The target is the alpha-ketoglutarate-dependent dioxygenase AlkB from Bradyrhizobium.

Target sequence: MASFGYRYDYGSRRLECAEPIPPWLNGIVAAIQSFGGASTEIGQILCTEYDRGVGIGWHRDKPHFDRIFGLSLGSACKFRFRCRTENGWERFTLDAAPRSLYLMAGDARQIWEHSIPPVEAPRYSITFRTMVETVRGAKASR

Starting minibinder sequence: MMTEEEIEERGERLDPRIAERLAEGPLEPLSLRSRSHVYYVDLDPDEDSPFDELAEVLRAALR

Here is the predicted structure of the unmutated complex.
């Protein structure tokens, strides 16, 4: 797993530079920002390998992230979603193809949780995350 | 095993090919319920994709 750009330190309550974005990702980042529209500024990039048998349990990404774009590469995976309702849970499964792009925004970030059951073969993920405006404003003021 | 220079060179060659494919198709909204904001697109269903080569570059870079 490799992370580039900024990381939020809850202890110091500041953005810290993790690693510079490698030059060979710059064009991809620019394409993602153009795809996302006028105010899309990517603050963090996470590259991950999921070995066969690896998954991730039900969660939401950290609250200082806003929108999450994901490139899903290598093998297919089941991208499961759930949210609480008045009478229980609602669930949905997206079959994410190898070589696909997804975007989680709004309620997908605030209400729904997501998980990936263990993959059948190696999967590679690049996630591109924007920061919530409050975090960006705090960094810019400093 | 790829060297850091080879990773960079291959990634740079892939960059415009990836950008072109990202520009070709809009994200389609997925209805999880009336409140869902998940969007998805299958970028390239075919083999010999630049995305497959990108996966190989990532495998090398994560080592």
């Amino acid at each position: 797993m490799a992370s580039f750009g900024y990381r939020y330190d809850y202890g110091s309550r500041r953005l810290e530079c993790a690693e510079p974005i490698p030059p060979w990702l710059n064009g991809i980042v620019a394409a993602i920002q153009s795809f996302g529209g006028a105010s899309t500024e990517i603050g963090q990039i996470l590259c991950t390998e999921y070995d066969r048998g690896v998954g991730i349990g039900w969660h939401r990404d950290k609250p200082h992230f806003d929108r999450i774009f994901g490139l899903s590469l290598g093998s297919a995976c089941k991208f499961r979603f759930r949210c609480r309702t008045e009478n229980g849970w609602e669930r949905f499964t997206l079959d994410a193809a190898p070589r696909s792009l997804y975007l989680m925004a709004g309620d997908a970030r605030q209400i729904w949780e997501h998980s990936i059951p263990p993959v059948e073969a190696p999967r590679y993920s690049i996630t591109f995350r924007t920061m919530v405006e409050t975090v960006r404003g705090a960094k810019a003021s400093r | 095993m790829m060297t850091e220079e080879e990773i960079e060179e291959r990634g740079e060659r892939l960059d415009p090919r990836i950008a072109e494919r990202l520009a070709e198709g809009p994200l389609e909204p997925l209805s999880l319920r009336s409140r869902s904001h998940v969007y998805y697109v299958d970028l390239d269903p075919d083999e010999d994709s630049p995305f497959d080569e990108l996966a190989e570059v990532l495998r090398a870079a994560l080592r």

All structures and binding effects described here are computed predictions, not experimental measurements.

If the binder is given Glu8Ala and Ser34Met, it will likely bind the target about as well as before. Ala8 only grazes target Trp24, which Glu8 lies against. Met34 reaches target Phe81, Phe92 and Trp112, where serine has no stable contact, but binder Leu32 loses target Phe92 and binder Arg33 loses its salt bridge to target Glu90. These gains and losses may cancel. The starting design remains the parent sequence, on which the next variant is built.

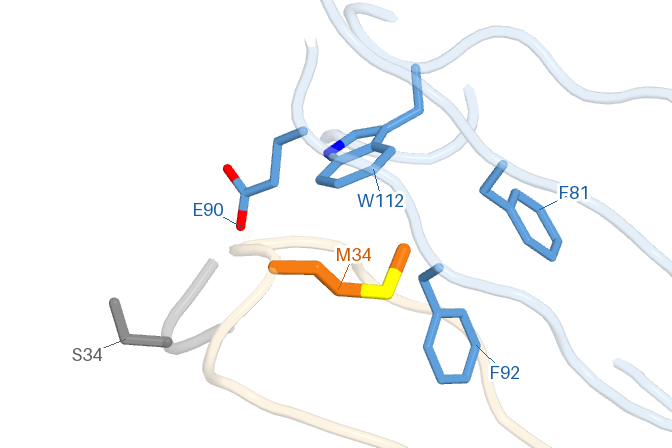
Ser34Met near target Phe81, Glu90, Phe92 and Trp112, with the old binder superposed on the new pose, the old side chain gray, the new one orange and target residues blue. The close-ups each come from a single predicted structure, whose polar contacts are dashed; the description keeps to bonds found in a majority of the models.

The prediction for Leu32Val with Val41Leu places the variant level with the parent sequence. The shorter Val32 gives up target Phe81, Phe92 and Trp112, which suggests that this loop contact is dispensable. Leu41 keeps the backbone hydrogen bond to target Leu101 and takes over target Phe35 from binder Leu27. Neither replacement is kept.

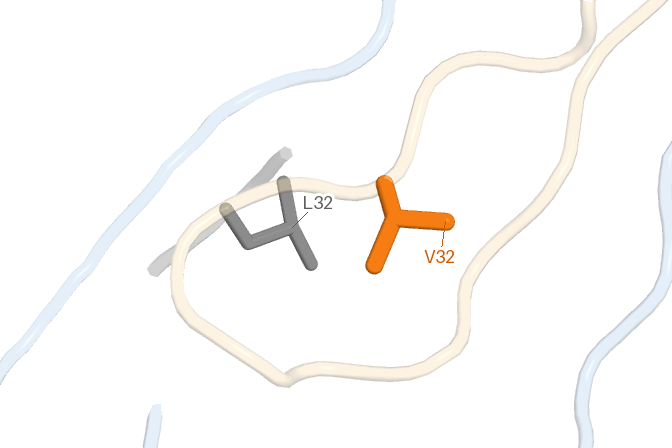
Leu32Val, with the old binder superposed on the new pose and no target residue near enough to draw.

Val38Glu with Phe51Gln is predicted to be strongly affinity-reducing. In the parent sequence, Val38 on the binder's strand rests on target Phe81, and Phe51 in its third helix covers target Leu71, Leu73 and Arg99. The variant has no reliable pose, so its contacts cannot be read. Both replacements put polar groups against largely nonpolar surfaces, probably at a cost in desolvation, and either could be responsible. Both are discarded.

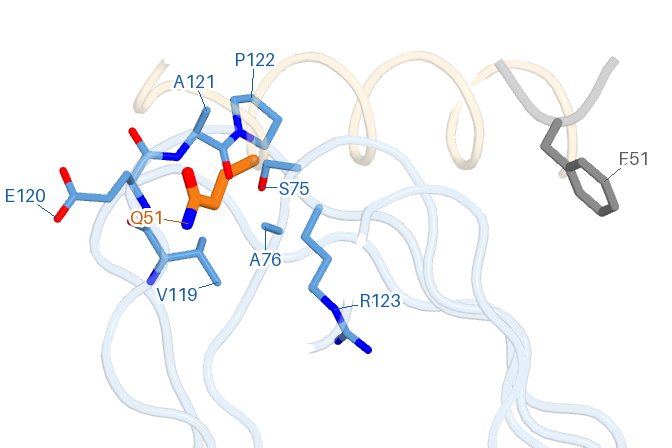
Phe51Gln, with the variant superposed on the earlier design's pose and target Ser75, Ala76 and Val119 to Arg123 drawn.

With Glu12Asp and Val41Ala, the binder will likely bind no differently. The shorter Asp12 only brushes target Trp24, on which Glu12 packs. Ala41 still hydrogen-bonds to target Leu101, as a bond between backbones needs no particular side chain. Position 41 thus seems to accept both a smaller and a larger aliphatic residue. The parent sequence stands.

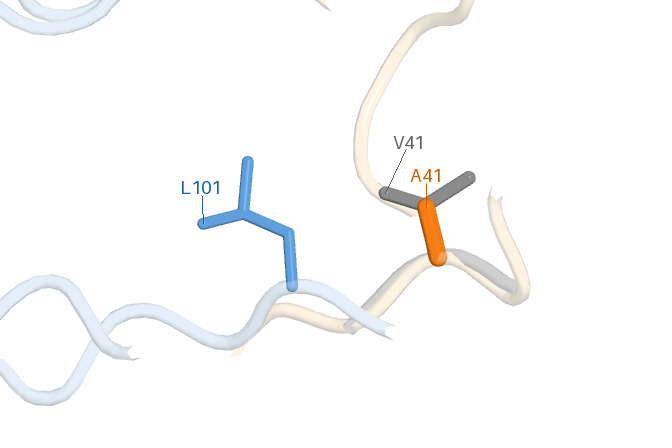
Val41Ala beside target Leu101.

Modelling puts Arg35Leu with Leu43Val on a par with the parent sequence. Arg35 hardly meets the target, whereas Leu35 settles among target Phe81, Phe92, Ala108 and Trp112. Val43 retains the backbone bond to target Arg99 but no longer reaches target Leu101. As with Met34, an added hydrophobic group at this aromatic patch comes with no net benefit, and the pair is dropped.

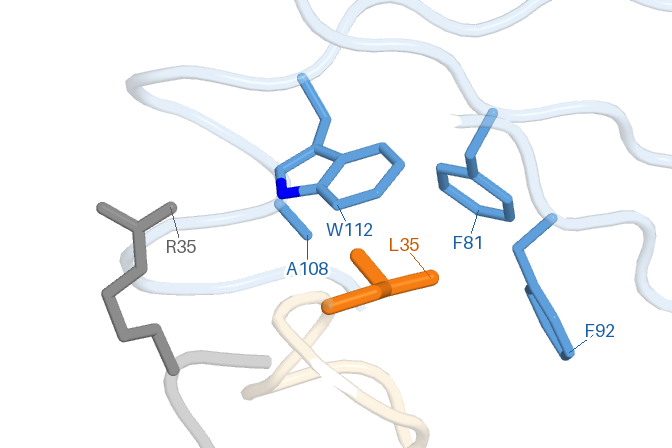
Arg35Leu with target Phe81, Phe92, Ala108 and Trp112, the old binder superposed on the new pose.

The computed effect of Asp42Glu with Ala61Leu is affinity-enhancing. Asp42 sits at the fringe of the interface, and the longer Glu42 packs on target Ala97. Near the end of the binder's third helix, Ala61 scarcely reaches target Trp24, while Leu61 lies against both Trp24 and target Phe4. Covering two aromatic rings with a helix-friendly hydrophobic residue is a plausible source of the gain, though this variant cannot separate the two replacements. It becomes the parent sequence.

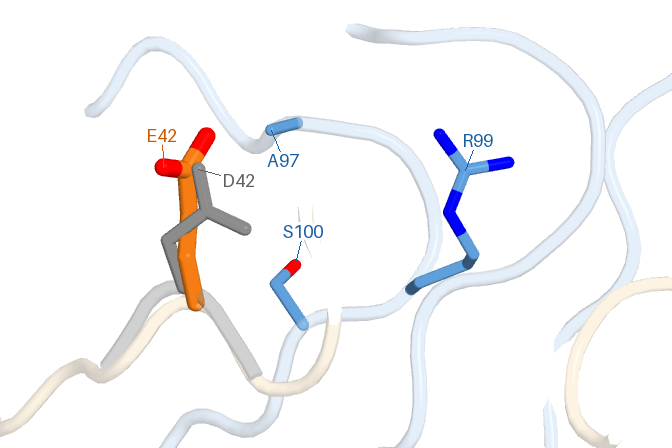
Asp42Glu beside target Ala97, Arg99 and Ser100.

Given Arg33Asn and Val38His, the binder is expected to hold the target about as well as the parent sequence does. Asn33 exchanges the salt bridge to target Glu90 for a hydrogen bond and touches target Phe92. His38 keeps valine's contacts with target Phe81 and Phe92 and adds target Met104, Ala108 and Trp112. Position 38 can therefore apparently hold a polar ring, perhaps because it packs among aromatics better than a carboxylate would. Neither replacement is adopted.

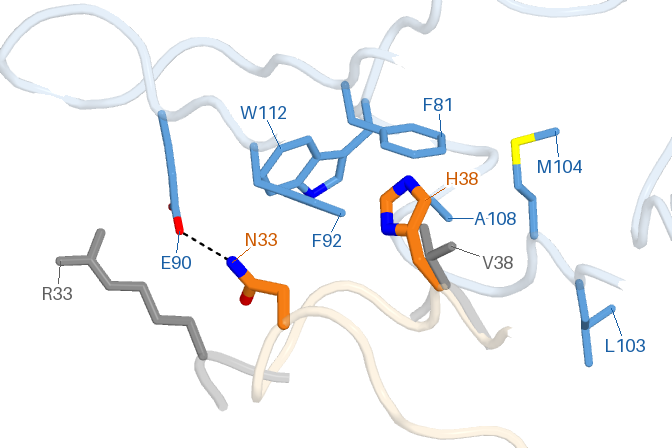
Val38His and Arg33Asn with target Phe81, Glu90, Phe92, Leu103, Met104, Ala108 and Trp112.

In the model, Leu27Val with Pro45Phe ranks alongside the parent sequence. Val27 falls short of target Phe35 and Leu101, both of which leucine touches. Phe45 loses the hydrogen bond from the proline backbone to target Arg99, and its ring finds little to pack on. Binder Ser49 picks up a contact with that arginine, possibly making up some of the loss. The parent sequence is unchanged.

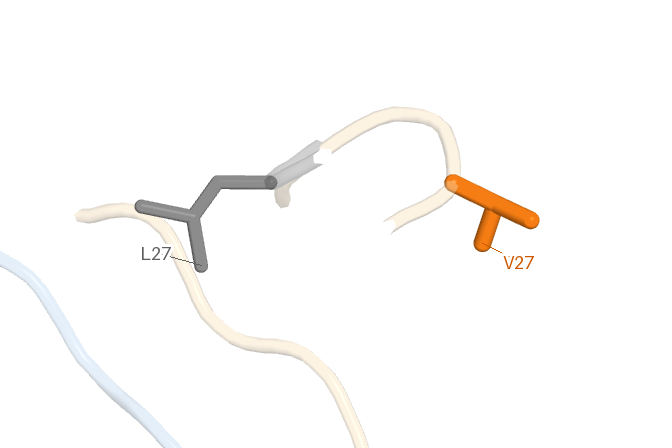
Leu27Val, with the old binder superposed on the new pose and no target residue within drawing range.

Ser36Asn with Tyr40Leu is predicted to be affinity-neutral. Asn36 does what serine does, bonding backbone to backbone with target Ala108 and touching target Phe92 and Trp112. Tyr40 spans target Leu94, Ala96 and Ser100 and hydrogen-bonds to the backbone of target Ala97. Leu40 keeps only Ala96, but binder Val38 now contacts target Leu94. A smaller hydrophobic residue seems adequate here, although the variant is not carried forward.

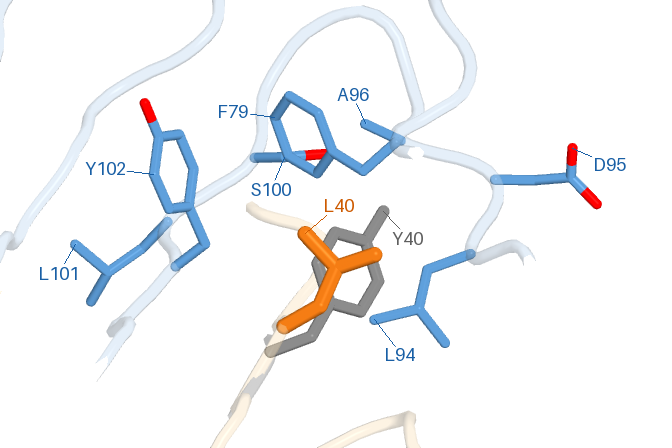
Tyr40Leu among target Phe79, Leu94 to Ala96 and Ser100 to Tyr102.

A binder carrying Leu22Ile and Glu42Asp will likely match the parent sequence in binding. Ile22 packs on target Ala31 and Ile32 just as leucine does. Asp42 restores the starting residue and loosens the contact with target Ala97. Since this reversal has no evident cost, the earlier gain probably comes mostly from Leu61, unless Ile22 masks a loss. The parent sequence retains Leu22 and Glu42.

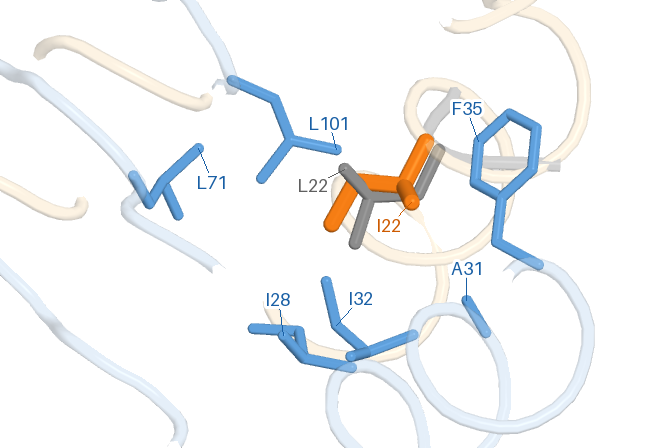
Leu22Ile with target Ile28, Ala31, Ile32, Phe35, Leu71 and Leu101.

The calculation places Leu30Gln with Phe51Val far below the parent sequence. Leu30 has no stable contact in the parent sequence, and Gln30 gains one with target Phe92. Val51 still touches target Arg99 but loses target Leu73, and binder Asp15 slips off target Trp24, Leu25 and Gly27. Both variants that remove Phe51 fare very poorly, which suggests that the site needs a large hydrophobic side chain, though each includes a second replacement. This one is also discarded.

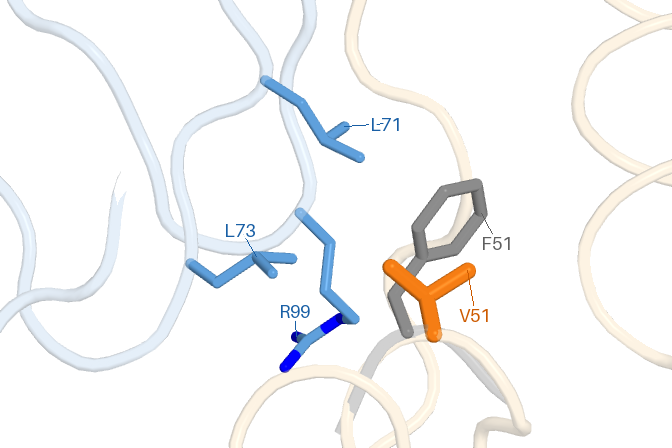
Phe51Val with target Leu71, Leu73 and Arg99.

The predicted effect of Glu42Leu with Leu62Val is affinity-enhancing. Leu42 makes only glancing contact with target Ala97 to Ser100. Val62 keeps target Met1 and Cys47 but withdraws from target Ala2, Thr48 and Glu49. Elsewhere, binder Leu14 takes the place of Asp15 on target Trp24, binder Ala23 meets target Ala31, and binder Asp44 gains a backbone-to-backbone bond with target Arg99.

The replaced residues touch less of the target, so their own contacts do not explain the result. A better-seated binder is one possible reading, and neither replacement can be credited alone. This variant becomes the parent sequence.

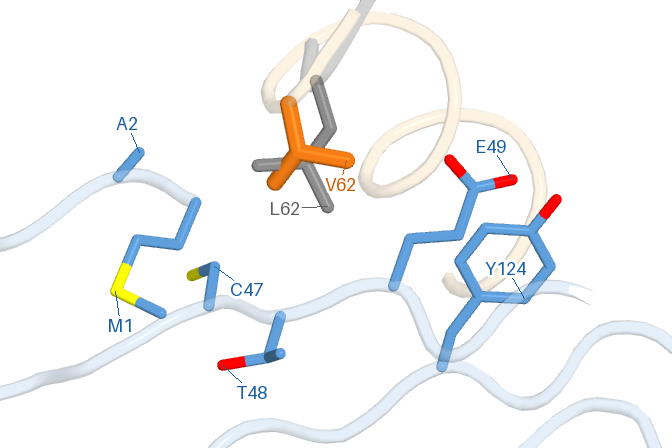
Leu62Val with target Met1, Ala2, Cys47, Thr48, Glu49 and Tyr124.

If the binder receives His37Asp and Asp44Pro, it will likely bind the target worse. Asp37 keeps the backbone bond to target Ala105 but loses histidine's packing on Ala105 and on target Asp107, whose negative charge may repel it. Pro44 loses both of the backbone hydrogen bonds that Asp44 makes to target Arg99; proline has no amide hydrogen to donate and restricts the backbone. Either end of the binder's strand could account for the decline, and the pair is rejected.

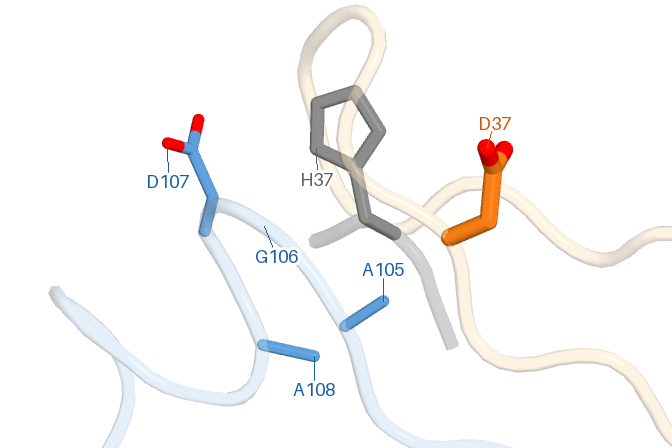
His37Asp beside target Ala105, Gly106, Asp107 and Ala108.

Modelling ranks Ser36Gly with Leu54Phe below the parent sequence. Gly36 loses the backbone bond to target Ala108 and the contact with target Trp112, and neighbouring binder His37 loses its bond to target Ala105. Glycine's flexibility may loosen this loop. Phe54 stays on target Ile28 and Ile126 but trades target Leu73 for Trp24. This variant alone cannot show which change matters, and neither is kept.

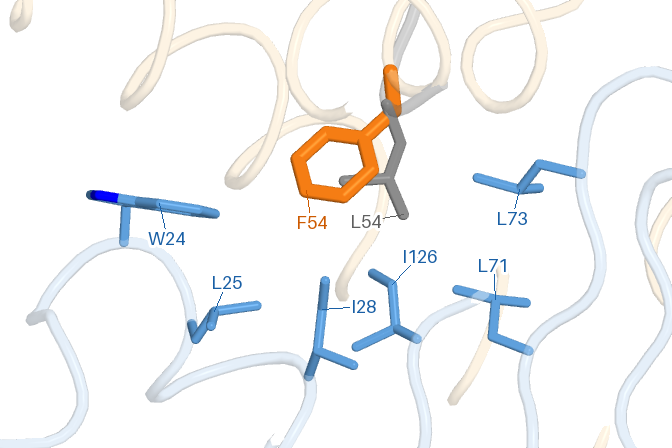
Leu54Phe with target Trp24, Leu25, Ile28, Leu71, Leu73 and Ile126.

Leu30Ala with Leu54Phe is computed to be affinity-neutral. Ala30 touches target Leu94, where leucine has no lasting contact. Phe54 again turns to target Trp24 and holds target Ile28, this time losing both target Leu73 and Ile126. Because Phe54 is tolerated here, Ser36Gly is the likelier cause of the previous decline, unless Ala30 compensates. The tolerance of Ala30 also points to Phe51Val as the main problem in the variant with Leu30Gln. The parent sequence stays as it is.

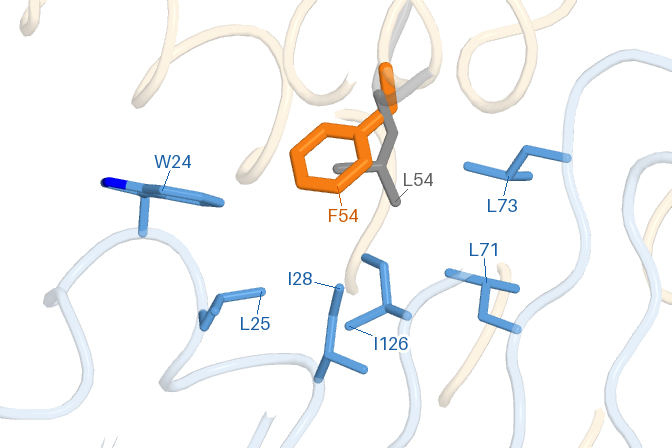
Leu54Phe, in the variant with Leu30Ala, among target Trp24, Leu25, Ile28, Leu71, Leu73 and Ile126.

With Asp46Arg and Arg63Tyr, binding will likely stay about the same. Arg46 preserves the backbone hydrogen bond to target Arg99 despite the reversed charge. Tyr63 gives up the salt bridges from Arg63 to target Glu49 and Asp51 and forms no stable contact in return. Ion pairs at a chain end are often mobile and exposed to water, which may be why they seem to count for little. The replacements are not retained.

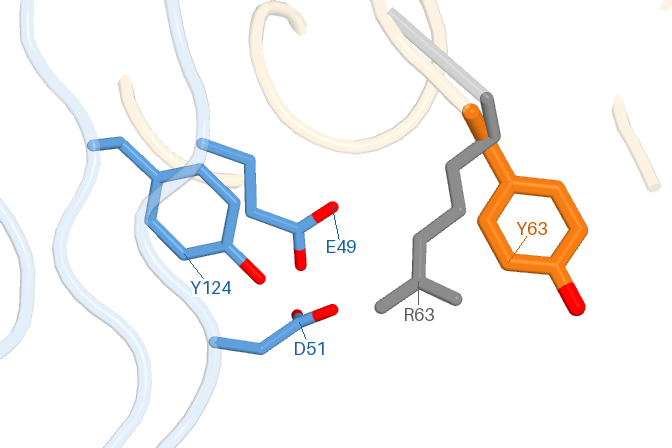
Arg63Tyr near target Glu49, Asp51 and Tyr124.

The prediction for Ile18Phe with Tyr40Gln falls far below that for the parent sequence. Phe18 keeps target Ile28 and extends to target Ala31 and Leu71, while binder Phe51 loses Leu71, so the new ring may crowd it. Gln40 keeps target Leu94, loses target Ala96 and Ser100, and shifts its hydrogen bond from the backbone of target Ala97 to that of Asp95. Since leucine is tolerated at position 40, the loss of hydrophobic character may matter more than the loss of the ring. The two effects cannot be separated, and the variant is discarded.

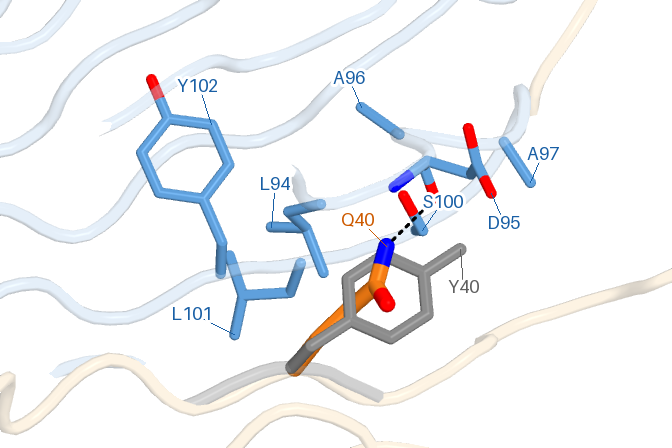
Tyr40Gln with target Leu94 to Ala97 and Ser100 to Tyr102.

The best design overall is the variant with Glu42Leu and Leu62Val, which differs from the start by Asp42Leu, Ala61Leu and Leu62Val. It is predicted to bind far better than the starting design, and its interface is modelled with confidence.

Final sequence: MMTEEEIEERGERLDPRIAERLAEGPLEPLSLRSRSHVYYVLLDPDEDSPFDELAEVLRALVR

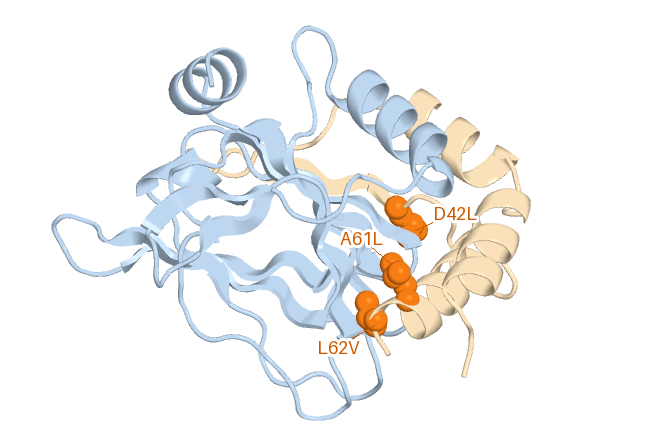
The whole final complex, with the target pale blue, the binder pale orange and the side chains that differ from the start shown as orange spheres.

Against this target, the predictions favor a binder strand that pairs with the target's backbone, supported by hydrophobic helix faces. Binder residues 36, 37, 39, 41 and 43 bond to target Ala108, Ala105, Leu103, Leu101 and Arg99 respectively, and the loop at 44 to 46 adds further bonds to Arg99. Along this stretch, the favored binder side chains are serine or asparagine at 36, valine or histidine at 38, tyrosine or leucine at 40, and an aliphatic residue at 41.

In the binder's third helix, the predictions favor Phe51 over target Leu71 and Leu73, leucine or phenylalanine at 54 against target Ile28, and Leu61 by target Phe4 and Cys47, followed by Val62. Binder Leu58, on target Cys47, Tyr124 and Ile126, is part of this face but is untested. In the second helix, Ile18 and an aliphatic residue at 22 cover target Ile28 and Ile32.

The clearest thing to avoid is a small or polar residue at binder position 51. Glycine at 36, acids at 37 or 38, glutamine at 40, proline at 44 and phenylalanine at 18 are also suspect, though each appears only alongside another replacement. Extra packing from binder positions 34 and 35 brings no predicted gain, and the salt bridges from 33 and 63 appear dispensable.